# Substitutions in a minibinder against a bacterial iron-sulfur cluster assembly protein

A glutamate, flanked by a proline and a phenylalanine, sat on a loop of the target, a bacterial iron-sulfur cluster assembly protein. It placed a negative charge beside a largely hydrophobic patch, and a 77-residue minibinder lay across both. All structures and effects on binding described here came from computation, not from measurements at the bench.

Target sequence: MVDRESLNEIEKQVFDRVITVRDPEFGQTIGSRGLIDEVRVEGDTAYVTYHLTVPFCPDVFALYIGGEIRKKALEVPGIEKAVVRVSGHIHAEALNQKLQEGGG

Starting binder: NNYYFSPEEIAESIVEYYRYRADYMAYEEGKSKDEVKRILRRRMKRISSFLSSQGYEKAKELLREKMRRLYREIDAR

Computed backbone of the complex, before any changes:
């Protein structure tokens, strides 16, 4: 779980945006479930790592959440790119490949 | 960001996830068939709304059909 107070100003802005994404199965925000594991900004690129409530969550839900995180991160002024990774999922490698390819 | 999924892929992945969840609730948590089905129906309301919000109307239709089969399987166990 991310310690918001350890984040710099632009990282706080990214964090505050990405935690508003809602889980499609339960409707709760991913922030309220503690699903964001890392937020880091280097230059104009945000790096966000998240996990899901269970490691076998359907891929469509997992990728939806990752895509929404990307959209929210890109709303922050100064962020031009977002690298989003899922951790702990049984299909993590394949999902992360799709997350890198599917920013269109 | 839009990641392509066919309607069949969406519906099948969701029903298989809930097949696992249903078996777990019945055999590991000892829930009755009726309680398992009530929980699944509640989840399906939210998931149907989600699929509609994403424009996945065909997937929603397929999921409804697949879930009806899952409910019959639960009753038969």
């Amino acid at each position: 779980m991310v310690d918001r107070e350890s984040l710099n100003e632009i990282e706080k802005q990214v964090f505050d945006r990405v935690i508003t994404v809602r889980d499609p199965e339960f409707g709760q925000t991913i922030g309220s479930r503690g699903l964001i594991d890392e937020v880091r900004v280097e230059g104009d690129t945000a790096y966000v790592t998240y996990h899901l409530t269970v490691p076998f969550c359907p891929d469509v839900f997992a990728l939806y959440i990752g895509g929404e995180i990307r959209k929210k991160a890109l709303e922050v002024p100064g962020i031009e790119k977002a690298v989003v990774r899922v951790s702990g999922h049984i299909h993590a490698e394949a999902l992360n490949q799709k997350l890198q390819e599917g920013g269109g | 960001n839009n990641y392509y999924f066919s309607p069949e892929e969406i519906a099948e992945s969701i029903v298989e996830y809930y097949r696992y969840r249903a078996d777990y609730m019945a055999y590991e948590e000892g829930k009755s068939k009726d309680e398992v089905k009530r929980i699944l129906r509640r989840r399906m309301k939210r998931i149907s709304s989600f699929l509609s919000s994403q424009g996945y109307e065909k997937a929603k239709e397929l999921l409804r059909e697949k879930m009806r089969r899952l409910y019959r399987e639960i009753d038969a166990r």

The binder's first two helices faced that glutamate, E25, and the target's nearby F56, P58, V60, F61 and Y64. Its N-terminal loop reached toward the target's L63 and K98. Every substitution was made in the binder, and each mutant was compared with the baseline, the best design up to that point.

## 1. I10S, Y18Q, R43Y

In helix 1, I10 rested on the target's V60 and Y18 hydrogen-bonded to its E25. R43, in helix 2, lay against target F26. The prediction was that these substitutions would render the binder less potent than the baseline.

S10 only grazed V60, Q18 had no lasting contact, and Y43 stayed on F26. The binder's unchanged Y17 also lost its hold on E25. Thinner packing and this wider disturbance around the glutamate may both have contributed.

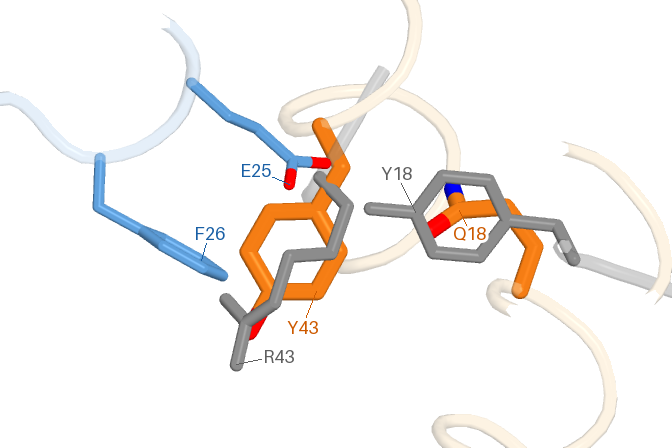
R43Y and Y18Q near target E25 and F26, with old side chains in gray, new ones in orange and target residues in blue. Only one of the repeated predictions is pictured each time, with dashes for its possible hydrogen bonds; some don't hold up in repeat predictions, and the text doesn't count them.

## 2. Y17F, Y18M, I47T

Both helix 1 tyrosines hydrogen-bonded to target E25, and Y17 also covered target F56 and P58. I47, in helix 2, touched the target's E25 and F61. This mutant vs. the baseline, as modelled: weaker.

F17 kept its packing and added target V54, but had no hydroxyl to offer E25. M18 scarcely reached E25, and the smaller, polar T47 scarcely reached F61. A new hydrogen bond from the binder's R46 to the E25 backbone apparently did not make up for these losses.

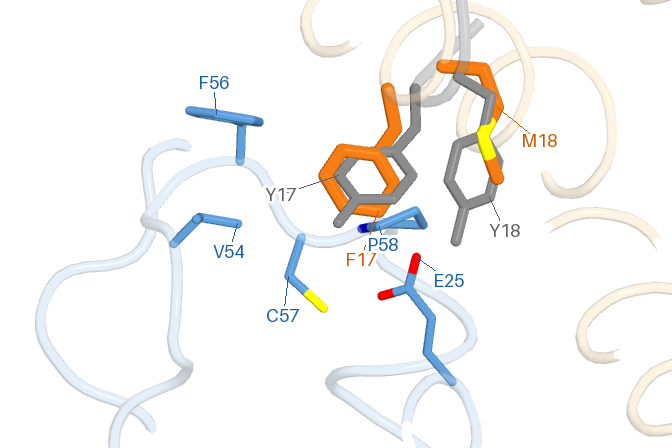
Y17F and Y18M with target E25, V54, F56, C57 and P58.

## 3. F50W

F50, in helix 2, sat against the target's P24, F61 and Y64. In the prediction, F50W seemed favorable to binding, and it became the baseline.

W50 kept those partners and also reached target V60. The larger indole probably covered this hydrophobic patch more fully than a phenyl ring could.

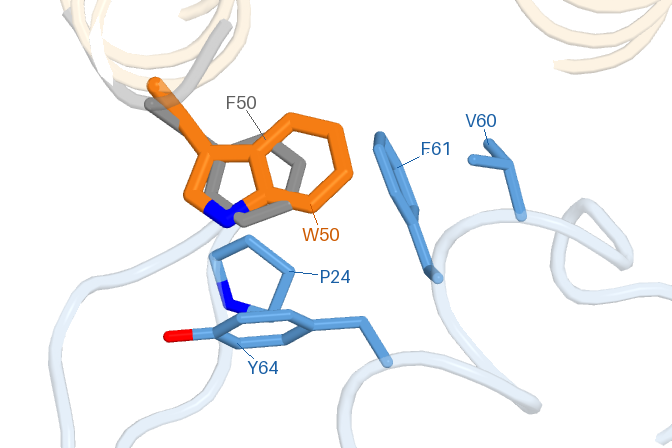
F50W among target P24, V60, F61 and Y64.

## 4. Y3Q, R21I, Q54M

Y3, in the N-terminal loop, lay on the target's L63, K98, L99 and G102. R21 of helix 1 formed a salt bridge with target E25, and Q54 of helix 2 touched target Y64. The binder bearing these substitutions was predicted to stick better than the baseline, and all three were carried forward.

Q3 left the interface, but the binder's neighboring Y4 took over L63 and K98, hydrogen-bonding to the K98 backbone. I21 gave up the salt bridge and brushed target F56. M54 stayed on Y64, where a nonpolar side chain plausibly suited the ring. No single substitution could be credited.

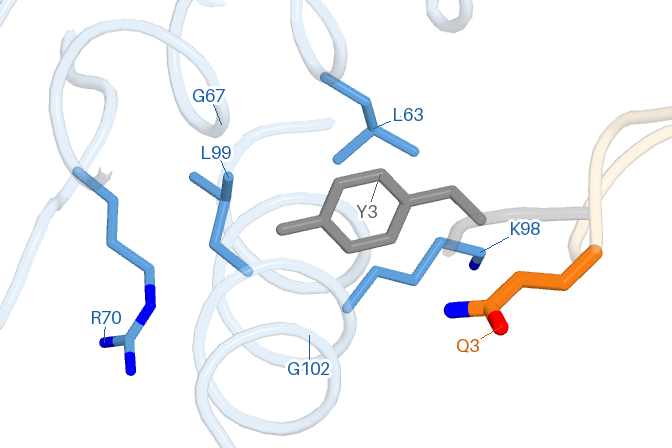
Y3Q beside target L63, G67, R70, K98, L99 and G102.

## 5. S13V, I21T, R43Y

In helix 1, S13 and I21 lightly touched the target's P58 and F56, respectively. R43 lay on target F26 and, in this baseline, formed a salt bridge with E25. The variant's predicted binding was judged far worse.

V13 made only glancing contacts and T21 made no steady ones. Y43 kept F26 but could not pair with the carboxylate. With R21 already gone, removing this positive charge may have been especially costly.

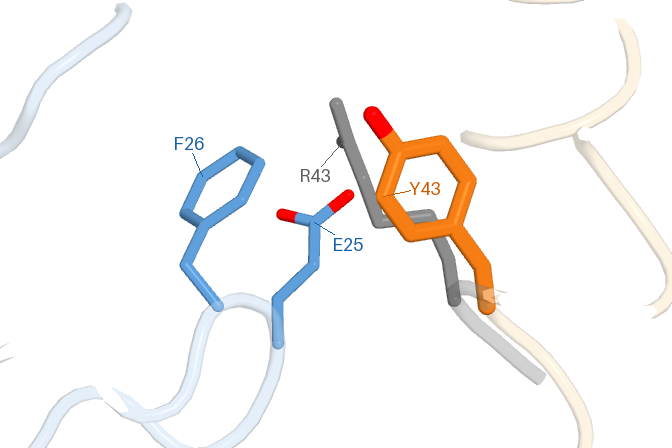
R43Y next to target E25 and F26.

## 6. F5L, Y18M, Y56K

F5, in the N-terminal loop, covered the target's D59, V60 and L63. Y18 hydrogen-bonded to target E25, and the binder's Y56, in a later loop, grazed target V60. Together the substitutions were expected to make the binder far less potent than the baseline.

L5 kept the old partners and added target K98, while M18 hardly met E25 and K56 lost contact. The binder's Y4 lost its backbone hydrogen bond, and its I47 came off E25. Other contacts formed, however, so the size of the drop was not readily explained.

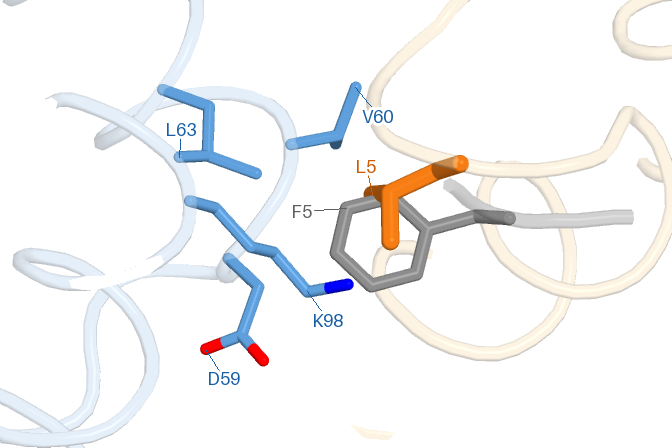
F5L with target D59, V60, L63 and K98.

## 7. Y18F

Y18 packed against target E25 and hydrogen-bonded to it through its hydroxyl. Y18F vs. the baseline, by computation: about equivalent, so the baseline stood.

F18 only skimmed E25, while the binder's R43 and R46 settled against it. This hydrogen bond appeared dispensable, so its loss alone was unlikely to explain the earlier mutants that altered Y18.

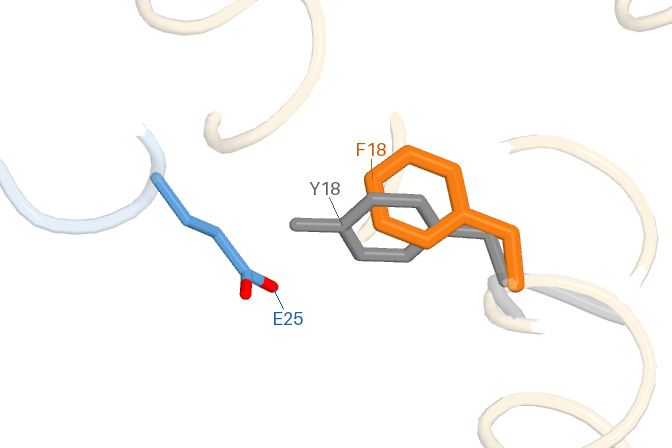
Y18F beside target E25.

## 8. I47V

I47 lay between the target's E25 and F61. It seemed from the model that I47V was largely inconsequential for binding, and it was not kept.

V47 held both contacts. A slightly shorter side chain apparently sufficed when it remained nonpolar, unlike the threonine tried earlier.

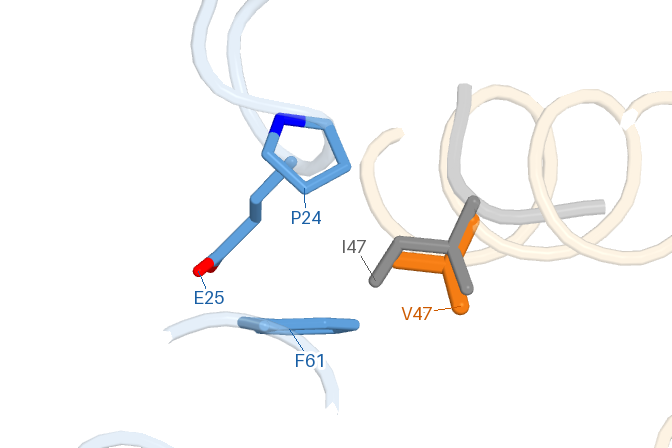
I47V with target P24, E25 and F61.

## 9. Y20K

Y20, in helix 1, leaned on target F56. The binder bearing Y20K was predicted to stick about as well as the baseline, which stayed in place.

K20 also leaned on F56, presumably through its aliphatic stem. The position did not seem to need a ring.

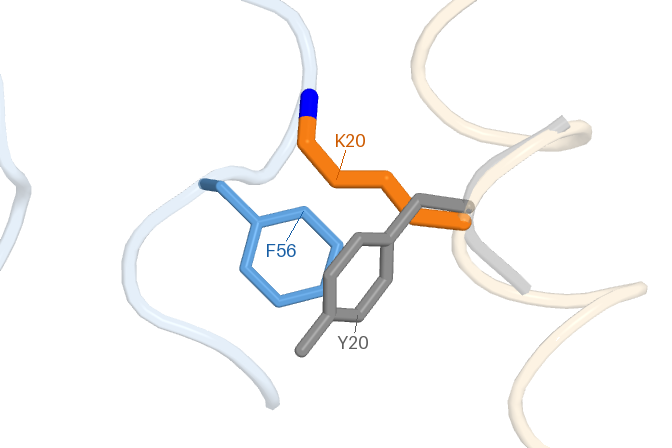
Y20K against target F56.

## 10. Y18F, Y20T, R46N

Y18 hydrogen-bonded to target E25, and Y20 touched target F56. R46, in helix 2, lay on target F26, close to the like charge of the target's R22. This variant's computed binding was judged better, and it became the baseline.

F18 again skimmed E25, and T20 kept F56. N46 packed on E25 and hydrogen-bonded to its backbone, and the binder's R43 packed against E25 too. Since Y18F alone had changed little and position 20 seemed tolerant, replacing a repelled charge with a neutral amide was a likely source of the gain, though R46N was not tested alone.

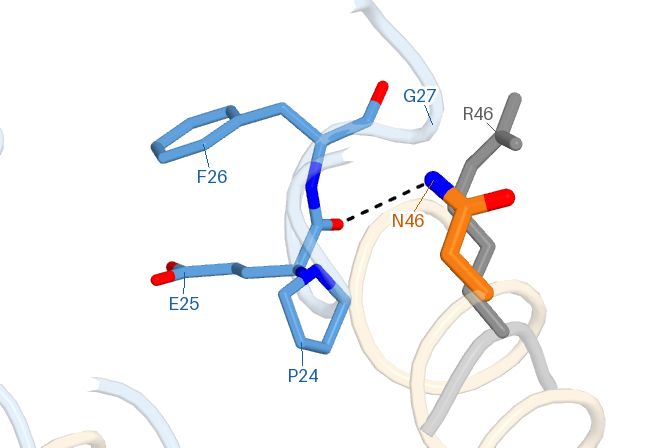
R46N beside target P24, E25, F26 and G27.

## 11. S13D, I14F, W50L

In helix 1, S13 grazed target P58 and I14 packed on target F61. W50 spanned the target's P24, F61 and Y64. According to the prediction, these substitutions would leave the binder far less potent than the baseline.

D13 hydrogen-bonded to the backbone of target D59 but brought its negative charge near that aspartate's own. F14 added P58, L50 lost Y64, and the binder's R43 and N46 no longer packed on E25. Repulsion and poorer coverage of the aromatic patch were both plausible causes.

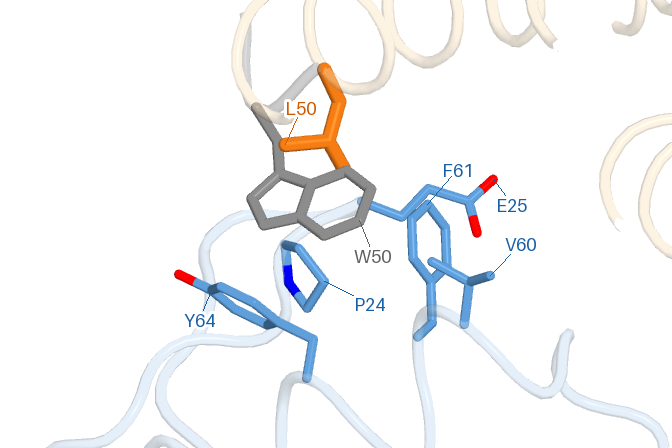
W50L with target P24, E25, V60, F61 and Y64.

## 12. Y4W, Y17H, I47E

Y4 rested on the target's L63 and K98. Y17 hydrogen-bonded to target E25 and covered its V54, F56, C57 and P58. I47 packed on target E25 and F61, with a backbone-to-backbone hydrogen bond to P24. This mutant vs. the baseline, as predicted: far weaker.

The model could not place the binder reliably, so no new contacts could be read. A carboxylate between E25 and F61 would probably have been both repelled and poorly solvated, and histidine may have been too short to replace Y17.

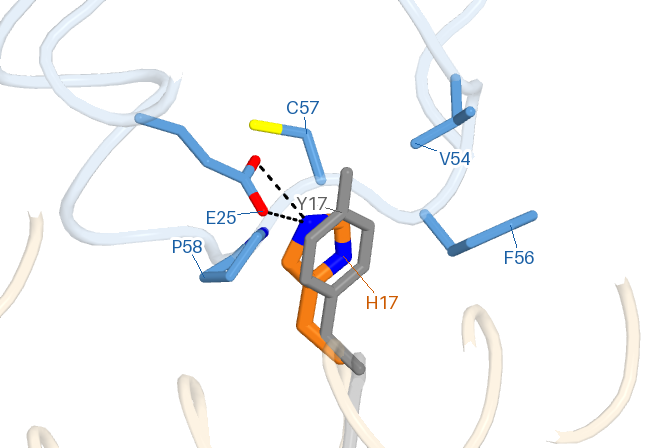
Y17H with target E25, V54, F56, C57 and P58.

## 13. R43K

R43 packed on the target's E25 and F26 and formed a salt bridge with E25. In the baseline, R43K seemed to matter little to predicted binding, and arginine was retained.

K43 lost F26 but kept the salt bridge. Tyrosine here had kept F26 without the charge, in mutants that both fared worse. This suggested that the charge counted for more than the ring contact.

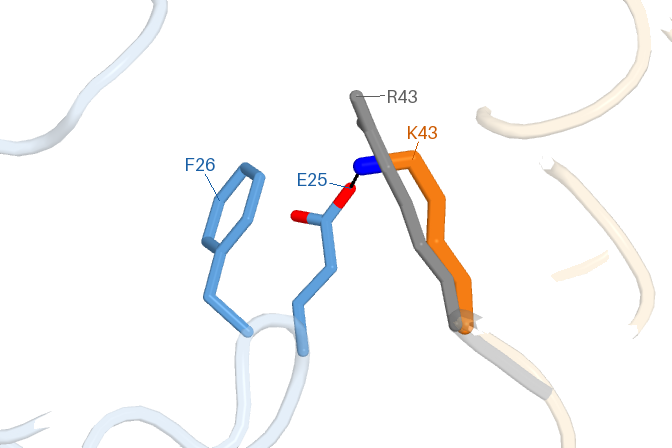
R43K near target E25 and F26.

## 14. Y4G, W50F, D75A

Y4 touched the target's L63 and K98, and W50 its P24, F61 and Y64. D75, in helix 3, had no steady contact with the target. The binder bearing these substitutions was expected to stick worse than the baseline.

G4 lost both contacts, and A75 remained outside the interface. F50 kept the same partners with a smaller ring. Undoing the earlier tryptophan gain and loosening the N-terminal loop could each have contributed.

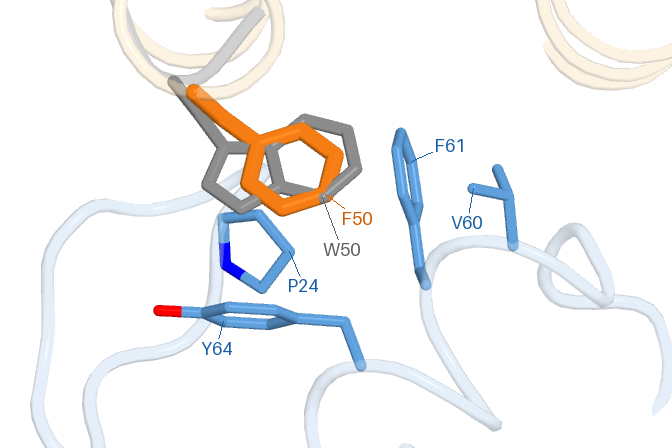
W50F with target P24, V60, F61 and Y64.

## 15. I21Q, I47V, W50F

I21 lay on target F56, I47 on target E25 and F61, and W50 on target P24, F61 and Y64. The variant's modelled binding was judged worse than the baseline's.

All three replacements kept that packing, although position 47 lost its backbone hydrogen bond to P24. I47V alone had been neutral in an earlier baseline, whereas tryptophan had outperformed phenylalanine, so W50F was the leading suspect.

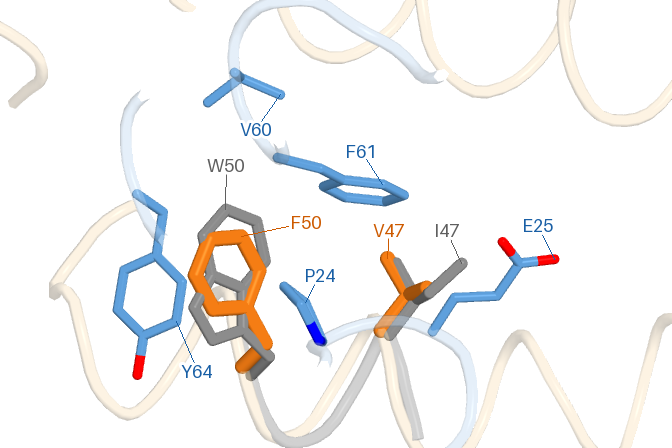
W50F and I47V with target P24, E25, V60, F61 and Y64.

## 16. I14F, F18K, N46D

I14 packed on target F61, F18 skimmed target E25, and N46 hydrogen-bonded to the E25 backbone. The prediction was that these substitutions would render the binder far less potent than the baseline.

F14 spread onto the target's P58 and V60, and K18 hardly reached E25. D46, lacking the amide donor, lost the hydrogen bond and set a negative charge against the glutamate. The binder's R43 lost its salt bridge, and its I47 came off F61. Disruption around E25 probably outweighed the added packing.

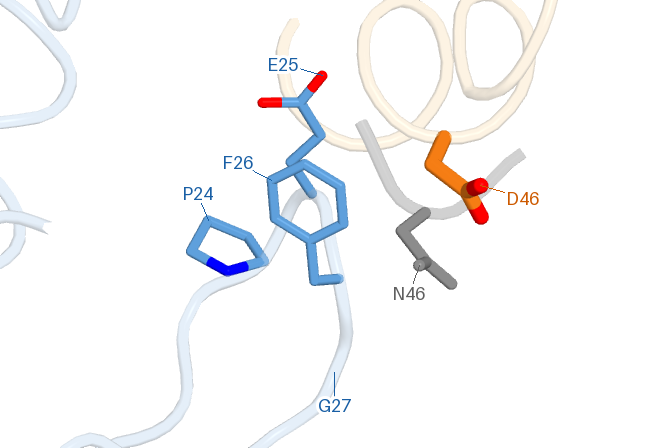
N46D beside target P24, E25, F26 and G27.

## What the target wanted from a binder

The best design was mutant 10, which carried Y3Q, Y18F, Y20T, R21I, R46N, F50W and Q54M. Its predicted binding was far better than the starting binder's, and its interface was modelled with confidence.

Final binder: NNQYFSPEEIAESIVEYFRTIADYMAYEEGKSKDEVKRILRRRMKNISSWLSSMGYEKAKELLREKMRRLYREIDAR

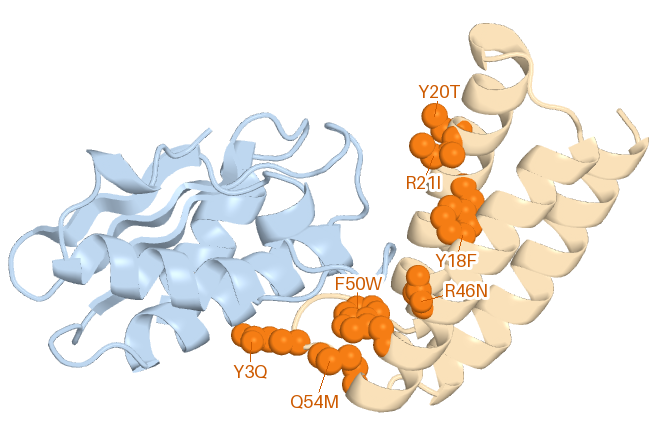
The whole final complex, with the target in pale blue, the binder in pale orange and side chains that differ from the start as orange spheres.

Around the target's E25, the predictions favored a positive charge at binder position 43, either arginine or lysine, and a neutral hydrogen-bond donor such as asparagine at 46. They also favored keeping Y17, which bonded to E25 while covering the target's loop from V54 to P58.

On the hydrophobic patch, the best-supported preference was tryptophan at binder position 50, against target P24, F61 and Y64. Isoleucine or valine suited position 47. The binder's I10, I14 and M54 completed this surface, while Y4 and F5 held the target's L63 region, though none of these was tested singly. Position 18 could do without its hydroxyl, and position 20 accepted varied side chains.

The predictions argued against a smaller side chain at 50, an uncharged one at 43, and acidic residues at 13, 46 or 47, near the target's D59 and E25. Extra bulk at 14 added contacts but appeared only in much poorer mutants. Most of these cautions came from combined substitutions and remained inferences.